# Shaping a minibinder against a Clostridium GIY-YIG protein

The target was a GIY-YIG catalytic domain-containing protein from Clostridium. Its site centred on a helix rich in aromatic side chains, together with nearby loops.

Target sequence: MKIISGIYKIEDFKTGNVYVGSADQDNGIKKRWSNHLTHLRNGEHYYKELQEPYKIDKNRIKWEILEECGDDELQERENYWIYYCSLVDGWTVINKQKNAVRKSKVKDKSKMIKAQTGENNGHCTKLTKENVFQILNMVKKGIDREKIAAKFDIYPSYISRFGKDRWVKAYKEWKEKEIVTSANVQPH

Starting 68-residue minibinder: QVFTPEEERKVRFAERFARGMYRDGISREQIRNFMEYAFAQQFPNGSPEQRAEFERRAEAVLDELFNQ

Structure prediction before any mutation:
């Protein structure tokens, strides 16, 4: 079993509540997740923002590795990810301590763990203009934003930015095409 | 050389992180605030020259991202 040290998140996909955690090489992310899950199953998780949803529908709780990194980078990277998540529209960081303060034991520095580019692989899908048009059409049809977001590997809140500060030109083109199409179909 | 190789690695990591923030819908102003936070954390005793160069590179990244 591979032991992964790094930064992870636990999210309630319905509310956007996000917990950012980390795991060192001695324990690993999988062990940390096992401990979280044990607490959730026993009804004793420290964060009610995760405990309550888990009791209703455990499938609302999503688990994701944000970044694999070395023990000596954990505090810095956890702080960066907490900051990052606090900026995402629709997310609420639930960490009771917003600046990670790890009381870590002295680590053997002979184990160097290369940082992965997980932020590019785990959070970001490069959308095309055609993808943006598809997303806008699906929203117009009333398709659930969470389903749309999952399909395109983006956050539901990112869709709300279309036409505001993301894909502004594409949104205007889509809207103009919508107006022209409606006008052409209107004879009665 | 304004940044040592180790310092340069930290700057490049912050730049890559900012690109991820852009893709996830975070505003230009908030990404700039993140870059300022990153400089303060990584370079608490940074020289005025290092600050100016970091700010120049941060704005260059933001210009690249938001001019598409």
């Amino acid at each position: 079993m591979k032991i992964i040290s790094g930064i992870y998140k636990i999210e309630d996909f319905k509310t956007g509540n996000v917990y950012v955690g980390s795991a060192d090489q001695d324990n690993g992310i999988k062990k940390r997740w096992s401990n979280h899950l044990t607490h959730l199953r026993n009804g004793e998780h420290y964060y009610k923002e995760l405990q309550e949803p888990y009791k209703i529908d455990k499938n609302r709780i999503k688990w994701e590795i944000l970044e694999e990194c070395g023990d000596d980078e954990l505090q810095e990277r956890e702080n960066y990810w907490i900051y990052y998540c606090s900026l995402v529209d629709g997310w609420t960081v639930i960490n009771k301590q917003k600046n990670a303060v790890r009381k870590s034991k002295v680590k053997d520095k002979s184990k160097m763990i290369k940082a992965q580019t997980g932020e590019n692989n785990g959070h970001c899908t490069k959308l095309t203009k055609e993808n943006v048009f598809q997303i806008l059409n699906m929203v117009k049809k009333g398709i659930d934003r969470e389903k749309i977001a999952a399909k395109f590997d983006i956050y539901p809140s990112y869709i709300s930015r279309f036409g505001k500060d993301r894909w502004v030109k594409a949104y205007k083109e889509w809207k103009e095409k919508e107006i022209v199409t409606s006008a052409n179909v209107q004879p009665h | 050389q304004v940044f040592t190789p180790e310092e340069e690695r930290k700057v490049r990591f912050a730049e890559r992180f900012a690109r991820g923030m852009y893709r996830d819908g975070i505003s230009r102003e908030q990404i700039r605030n993140f870059m300022e936070y990153a400089f303060a954390q990584q370079f608490p005793n940074g020289s005025p020259e290092q600050r100016a160069e970091f700010e120049r590179r941060a704005e260059a990244v933001l210009d690249e991202l938001f001019n598409q």

Initially, binder F13, F17, F34, Y37 and A38 gathered around target Y80, while the end of the binder's first helix and the following loop met target R166. All structures and outcomes here were computed, and none was measured experimentally. Each trial mutated the best design so far, called the template.

## Trial 1

Mutating F to V at position 17, R to F at position 23 and D to N at position 24 sharply decreased predicted affinity. Binder F17 had rested against target Y80, W81 and Y84, D24 had hydrogen-bonded to that same Y84, and R23 had only grazed the surface. Valine may have been too short to cover the aromatic patch, but no reliable complex emerged to show this.

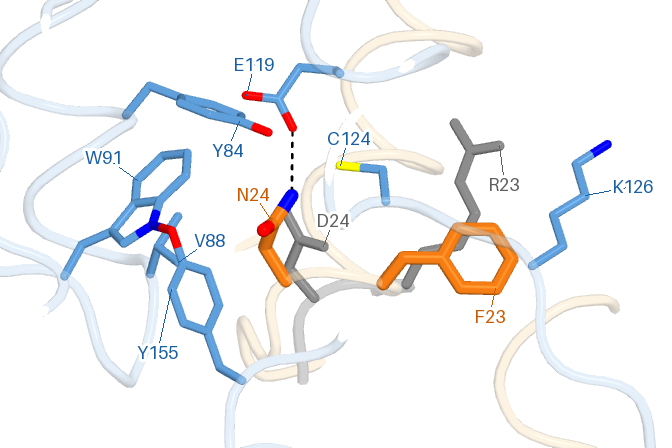
D to N at position 24 and R to F at position 23 near target Y84, C124 and Y155, with old side chains gray, new ones orange and target residues blue. Here and below, any dashes link polar atoms that lie close in one sampled model; the text goes by what most predictions agree on, which may be fewer bonds.

## Trial 2

With F to A at position 17, Y to K at position 22 and F to R at position 66, computed binding went far down. The binder gave up its ring on the aromatic patch and two rings that had touched target R166. Placing positive charges beside that arginine plausibly added repulsion, although the variant's placement was uncertain.

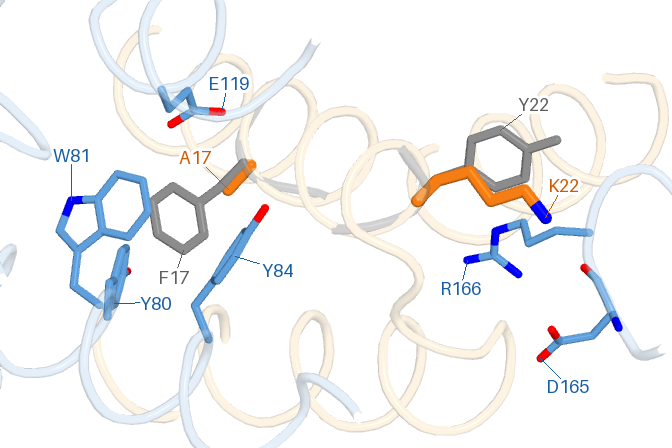
F to A at position 17 and Y to K at position 22, overlaid on the template's pose near target Y80, W81, Y84 and R166.

## Trial 3

F to L at position 17, I to K at position 26 and N to Q at position 33 made a much poorer predicted binder. Binder I26 had sat against target L87 and V88, a greasy surface probably ill suited to lysine, whereas N33 had hardly met the target. Without a dependable model, the lysine's effect could not be separated from losing the F17 ring.

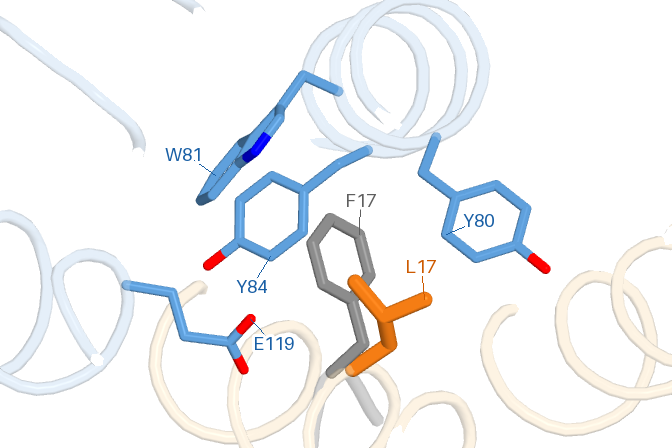
F to L at position 17, superimposed on the template's pose beside target Y80, W81 and Y84.

## Trial 4

Y to R at position 22 and Q to M at position 30 were predicted to weaken binding greatly. Binder Y22 had contacted target R166, and binder Q30 had leaned on target L87. Methionine usually suits a leucine neighbour, so repulsion between arginines seemed the likelier problem, though the new contacts were unresolved.

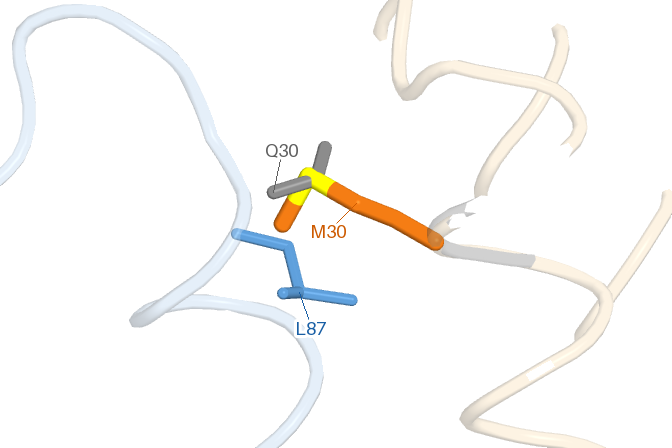
Q to M at position 30, laid over the template's pose next to target L87.

## Trial 5

Predicted affinity decreased steeply with D to S at position 24 and G to W at position 25. Binder D24 had hydrogen-bonded to target Y84, and the G25 backbone to target R161. The variant found no convincing fit, perhaps because serine fell short or the loop needed a backbone shape that favors glycine.

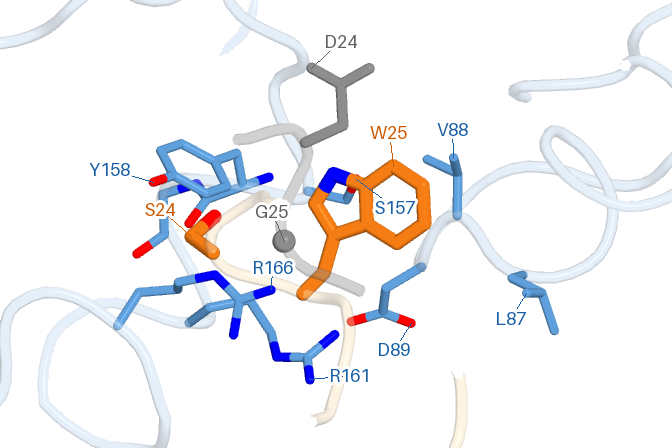
D to S at position 24 and G to W at position 25, overlaid on the template's pose near target V88, R161 and R166.

## Trial 6

R to W at position 9, I to M at position 26 and Q to N at position 42 sent computed binding sharply down. Binder R9 had lacked a steady partner, but I26 had touched target L87 and V88, and binder Q42 had hydrogen-bonded to target E76 and Y80. Either contact could have been disturbed, but the model was too uncertain to tell.

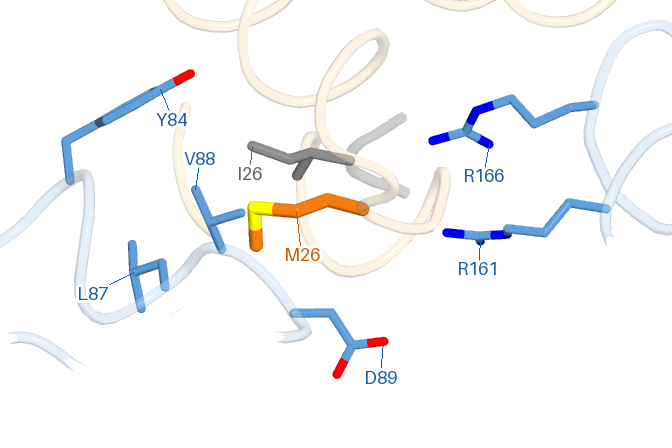
I to M at position 26 beside target L87, V88 and R166.

## Trial 7

The variant with I to T at position 26, I to V at position 31 and F to L at position 66 was a far poorer predicted binder. It could not be placed reliably. Threonine would have brought a hydroxyl to target L87 and V88, and leucine less surface to target R166. Binder I31 had no lasting target contact, so any effect there was probably on the fold.

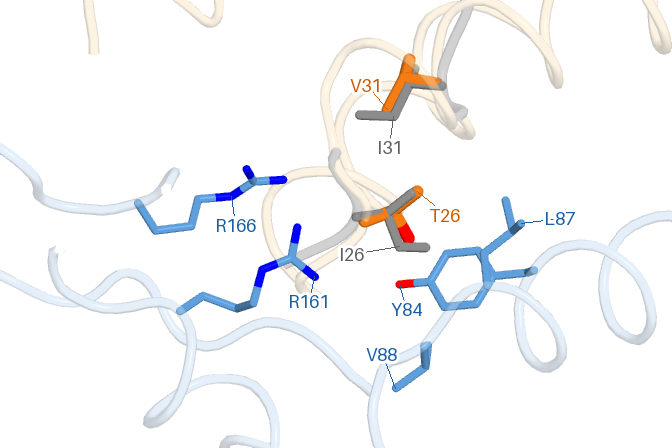
I to T at position 26 and I to V at position 31, superimposed on the template's pose with target L87, V88 and R166.

## Trial 8

Changing R to Y at position 23 and F to Y at position 34 greatly decreased predicted affinity. Binder R23 had only brushed target C124 and Y158, while binder F34 had nestled against target Y80 and Y83. Burying an unpaired hydroxyl there may have been costly, though no trustworthy structure confirmed it.

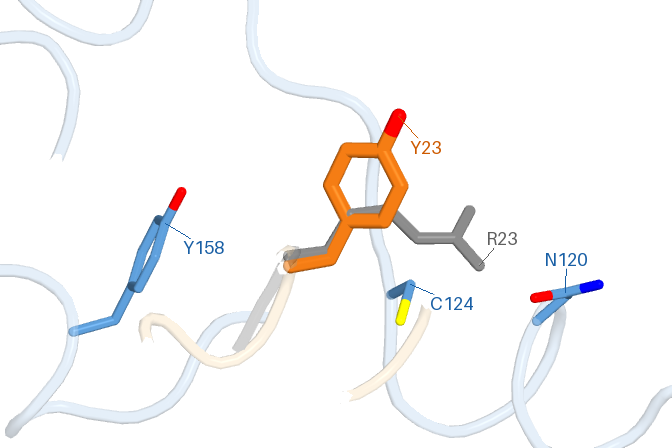
R to Y at position 23, laid over the template's pose near target N120, C124 and Y158.

## Trial 9

F to Y at position 13, G to S at position 20 and D to E at position 24 greatly increased predicted affinity. Binder Y13 kept the ring's contacts with target E67, R77 and Y80 and added a hydrogen bond to E67, whose carboxylate suits a hydroxyl donor. Binder E24 retained the hydrogen bond to target Y84, which S20 only skimmed.

The added bond was a plausible contributor, but serine and glutamate also favor helices more than the residues they replaced. All three mutations entered the template.

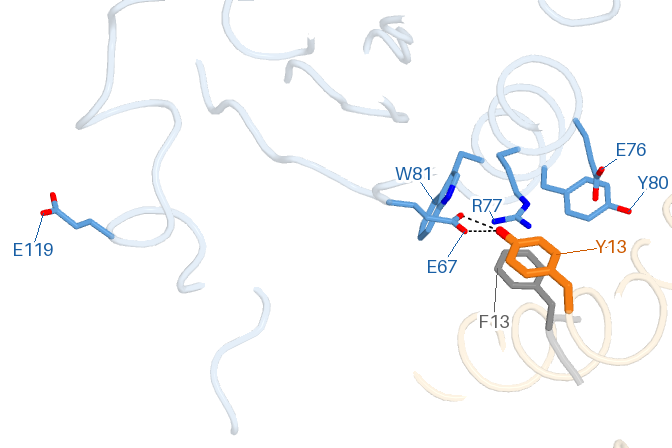
F to Y at position 13 among target E67, R77 and Y80.

## Trial 10

Computed binding dropped heavily after I to M at position 26 and A to F at position 38. Binder I26 had touched target L87, and the small A38 had lain against target Y80. A phenyl ring may not have fitted where a methyl group had sat, although the resulting arrangement was unclear.

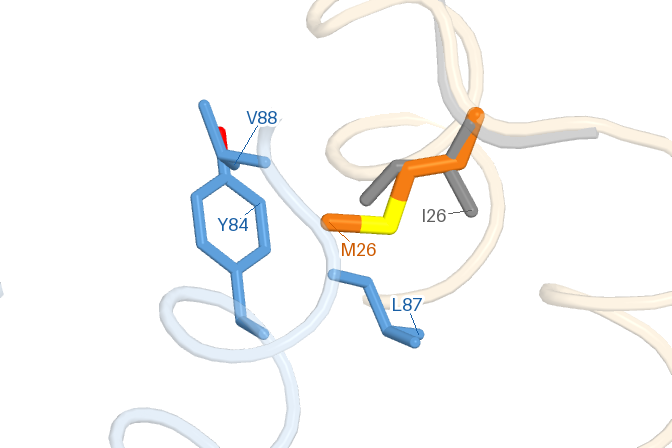
I to M at position 26, overlaid on the template's pose beside target Y84, L87 and V88.

## Trial 11

Y to A at position 13, R to E at position 23 and E to R at position 24 were predicted to weaken binding severely. Alanine removed the ring and hydroxyl that had engaged target E67, and position 24 reversed its charge beside target Y84. Binder R23 had held no steady contact, making the other two mutations likelier reasons that no credible complex formed.

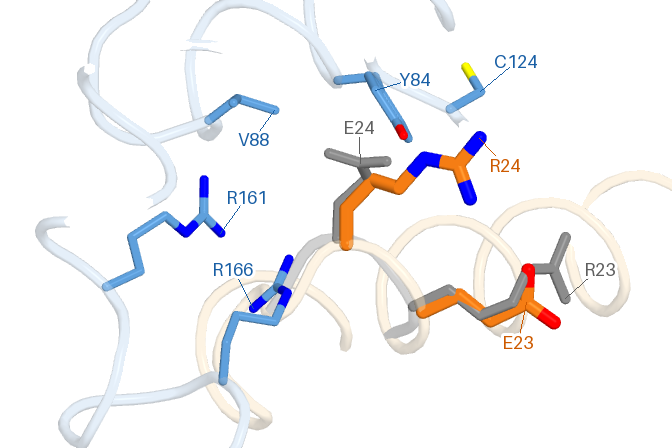
E to R at position 24 and R to E at position 23, superimposed on the template's pose near target Y84, R161 and R166.

## Trial 12

R to Y at position 9 and R to W at position 23 produced a better predicted binder. Neither arginine had engaged the target consistently. Binder Y9 now hydrogen-bonded to target E73 and R77. Binder W23, with its broad indole, lay against target K129, W167, K169, A170 and E173, and its backbone hydrogen-bonded to those of K169 and A170.

The binder also shifted, bringing its E24 against target R166, which lost a hydrogen bond to the binder's G25 backbone. Either mutation could have driven the gain, and both were carried forward.

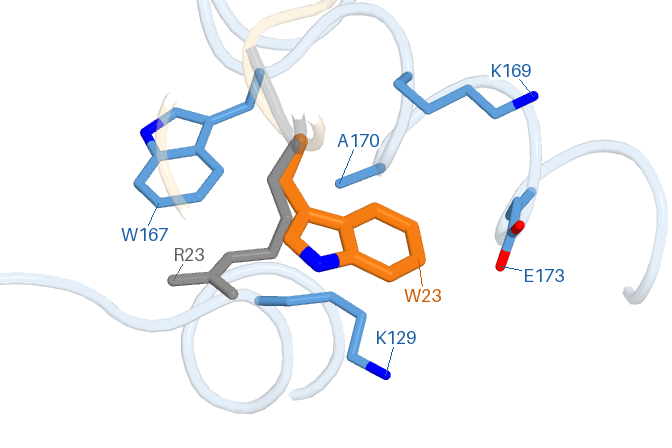
R to W at position 23, with the old binder laid onto the new pose, among target K129, W167, K169, A170 and E173.

## Trial 13

With Y to F at position 13 and F to Q at position 17, predicted affinity decreased by a wide margin. The first mutation removed the hydroxyl that had bonded to target E67. The second put a polar amide where a ring had covered target Y80, W81, Y84 and C124. Both could have hurt, and the new contacts remained uncertain.

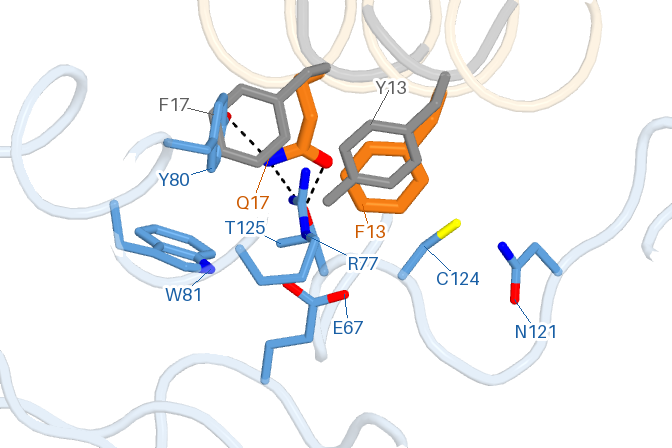
Y to F at position 13 and F to Q at position 17 near target E67, R77, Y80 and W81.

## Trial 14

Y to L at position 13, F to M at position 17 and E to R at position 24 drove computed binding far down. Binder E24 had formed a salt bridge with target R166 and a hydrogen bond to the target's W167 backbone, so arginine was probably repelled. Two rings also vanished from around target Y80, and no settled complex was available to separate these effects.

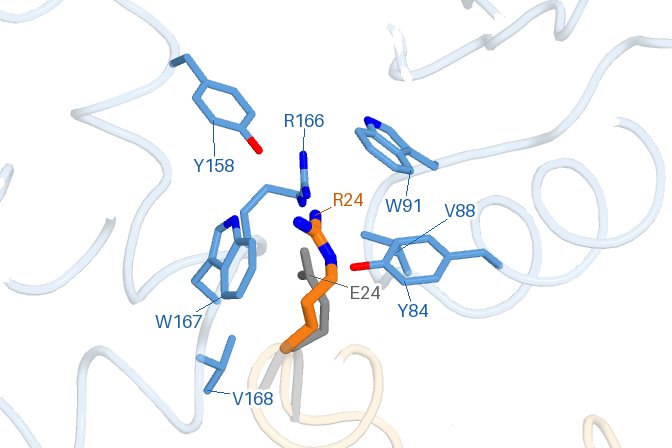
E to R at position 24, laid over the template's pose beside target Y84, R166 and W167.

## Trial 15

I to V at position 26 and Q to S at position 42 were predicted to strengthen binding. Both smaller side chains kept their partners: V26 touched target L87, and S42 hydrogen-bonded to target E76 and Y80. The binder's A38 backbone gained a hydrogen bond to target Y80, while those from binder Y9 to target E73 and binder E24 to target Y84 disappeared. Trimming may have let the binder settle more snugly, and both mutations joined the template.

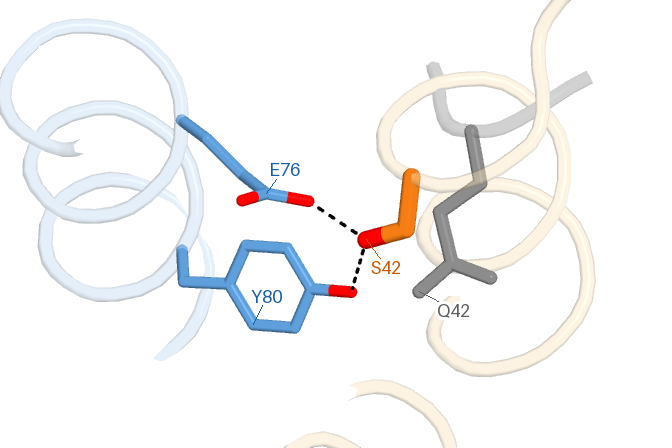
Q to S at position 42 beside target E76 and Y80.

## Trial 16

F to M at position 17, S to L at position 20 and Q to S at position 41 left predicted affinity essentially unchanged. Binder M17 still covered target Y80, W81 and Y84. Position 20 traded a hydrogen bond to the target's C124 backbone for contact with T125 and W167, and position 41 switched its hydrogen bond from target N79 to E76. Binder Y13 lost its bond to target E67. Gains and losses apparently balanced, and the template stayed as it was.

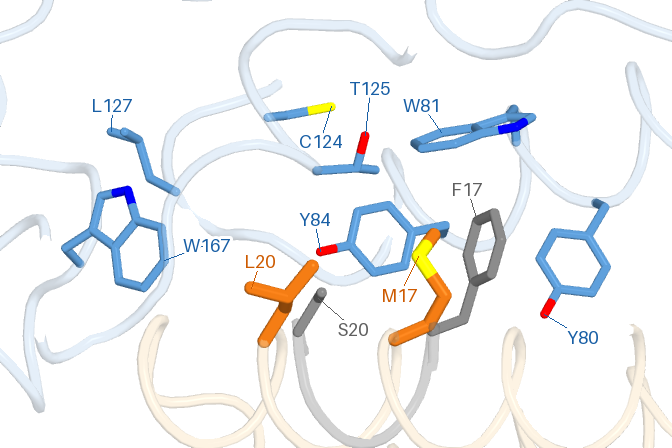
F to M at position 17 and S to L at position 20 among target Y80, W81, Y84, T125 and W167.

## Trial 17

E to N at position 6, R to L at position 16 and Y to H at position 22 gave a much poorer predicted binder. Binder R16 had stretched along target T117, G122, H123 and C124, binder Y22 had touched target K169, and E6 had no regular partner. Leucine may have lacked the reach and polarity for that surface, but the variant could not be positioned with confidence.

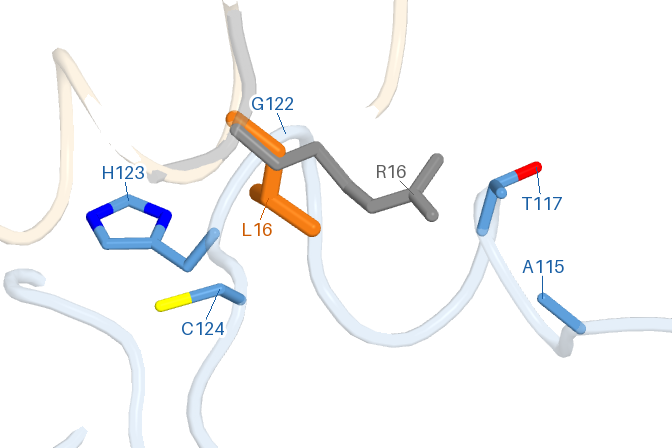
R to L at position 16, overlaid on the template's pose near target T117, G122, H123 and C124.

## What this target wanted from a binder

The best design came from trial 15 and included the mutations from trials 9 and 12. It was a far better predicted binder than the start, with a confidently modelled interface.

Final sequence: QVFTPEEEYKVRYAERFARSMYWEGVSREQIRNFMEYAFAQSFPNGSPEQRAEFERRAEAVLDELFNQ

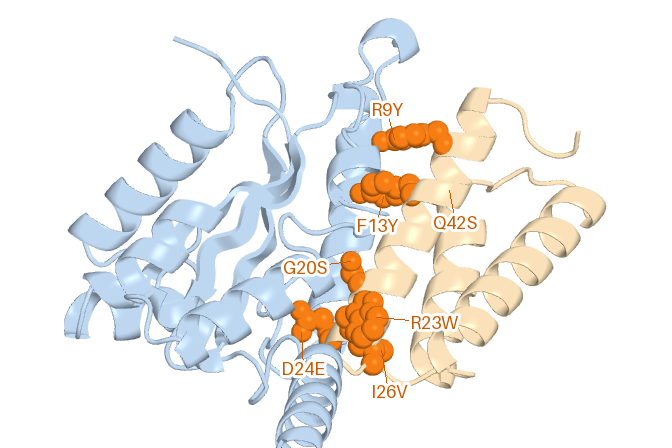
The final complex, with the target pale blue, the binder pale orange and side chains that differ from the start as orange spheres.

The predictions favored a hydrophobic core over target Y80, W81, Y83 and Y84, built from binder F17, M21, F34, Y37 and a small A38. Methionine was tolerated at position 17 in one combination. Beside that core, they favored tyrosines at binder positions 9 and 13, hydrogen-bonding to target R77 and E67. Binder R16 and S20 met the target's C124 loop, a large aromatic at position 23 reached the patch around target W167, and glutamate at position 24 paired with target R166. Compact valine and serine suited binder positions 26 and 42.

The predictions disfavored combinations with small or polar residues at binder position 17, no ring at 13, positive charge at 22 or 24, polar residues or methionine at 26, or bulk at 25 or 38. Every trial combined mutations, so these preferences for individual positions remained inferences.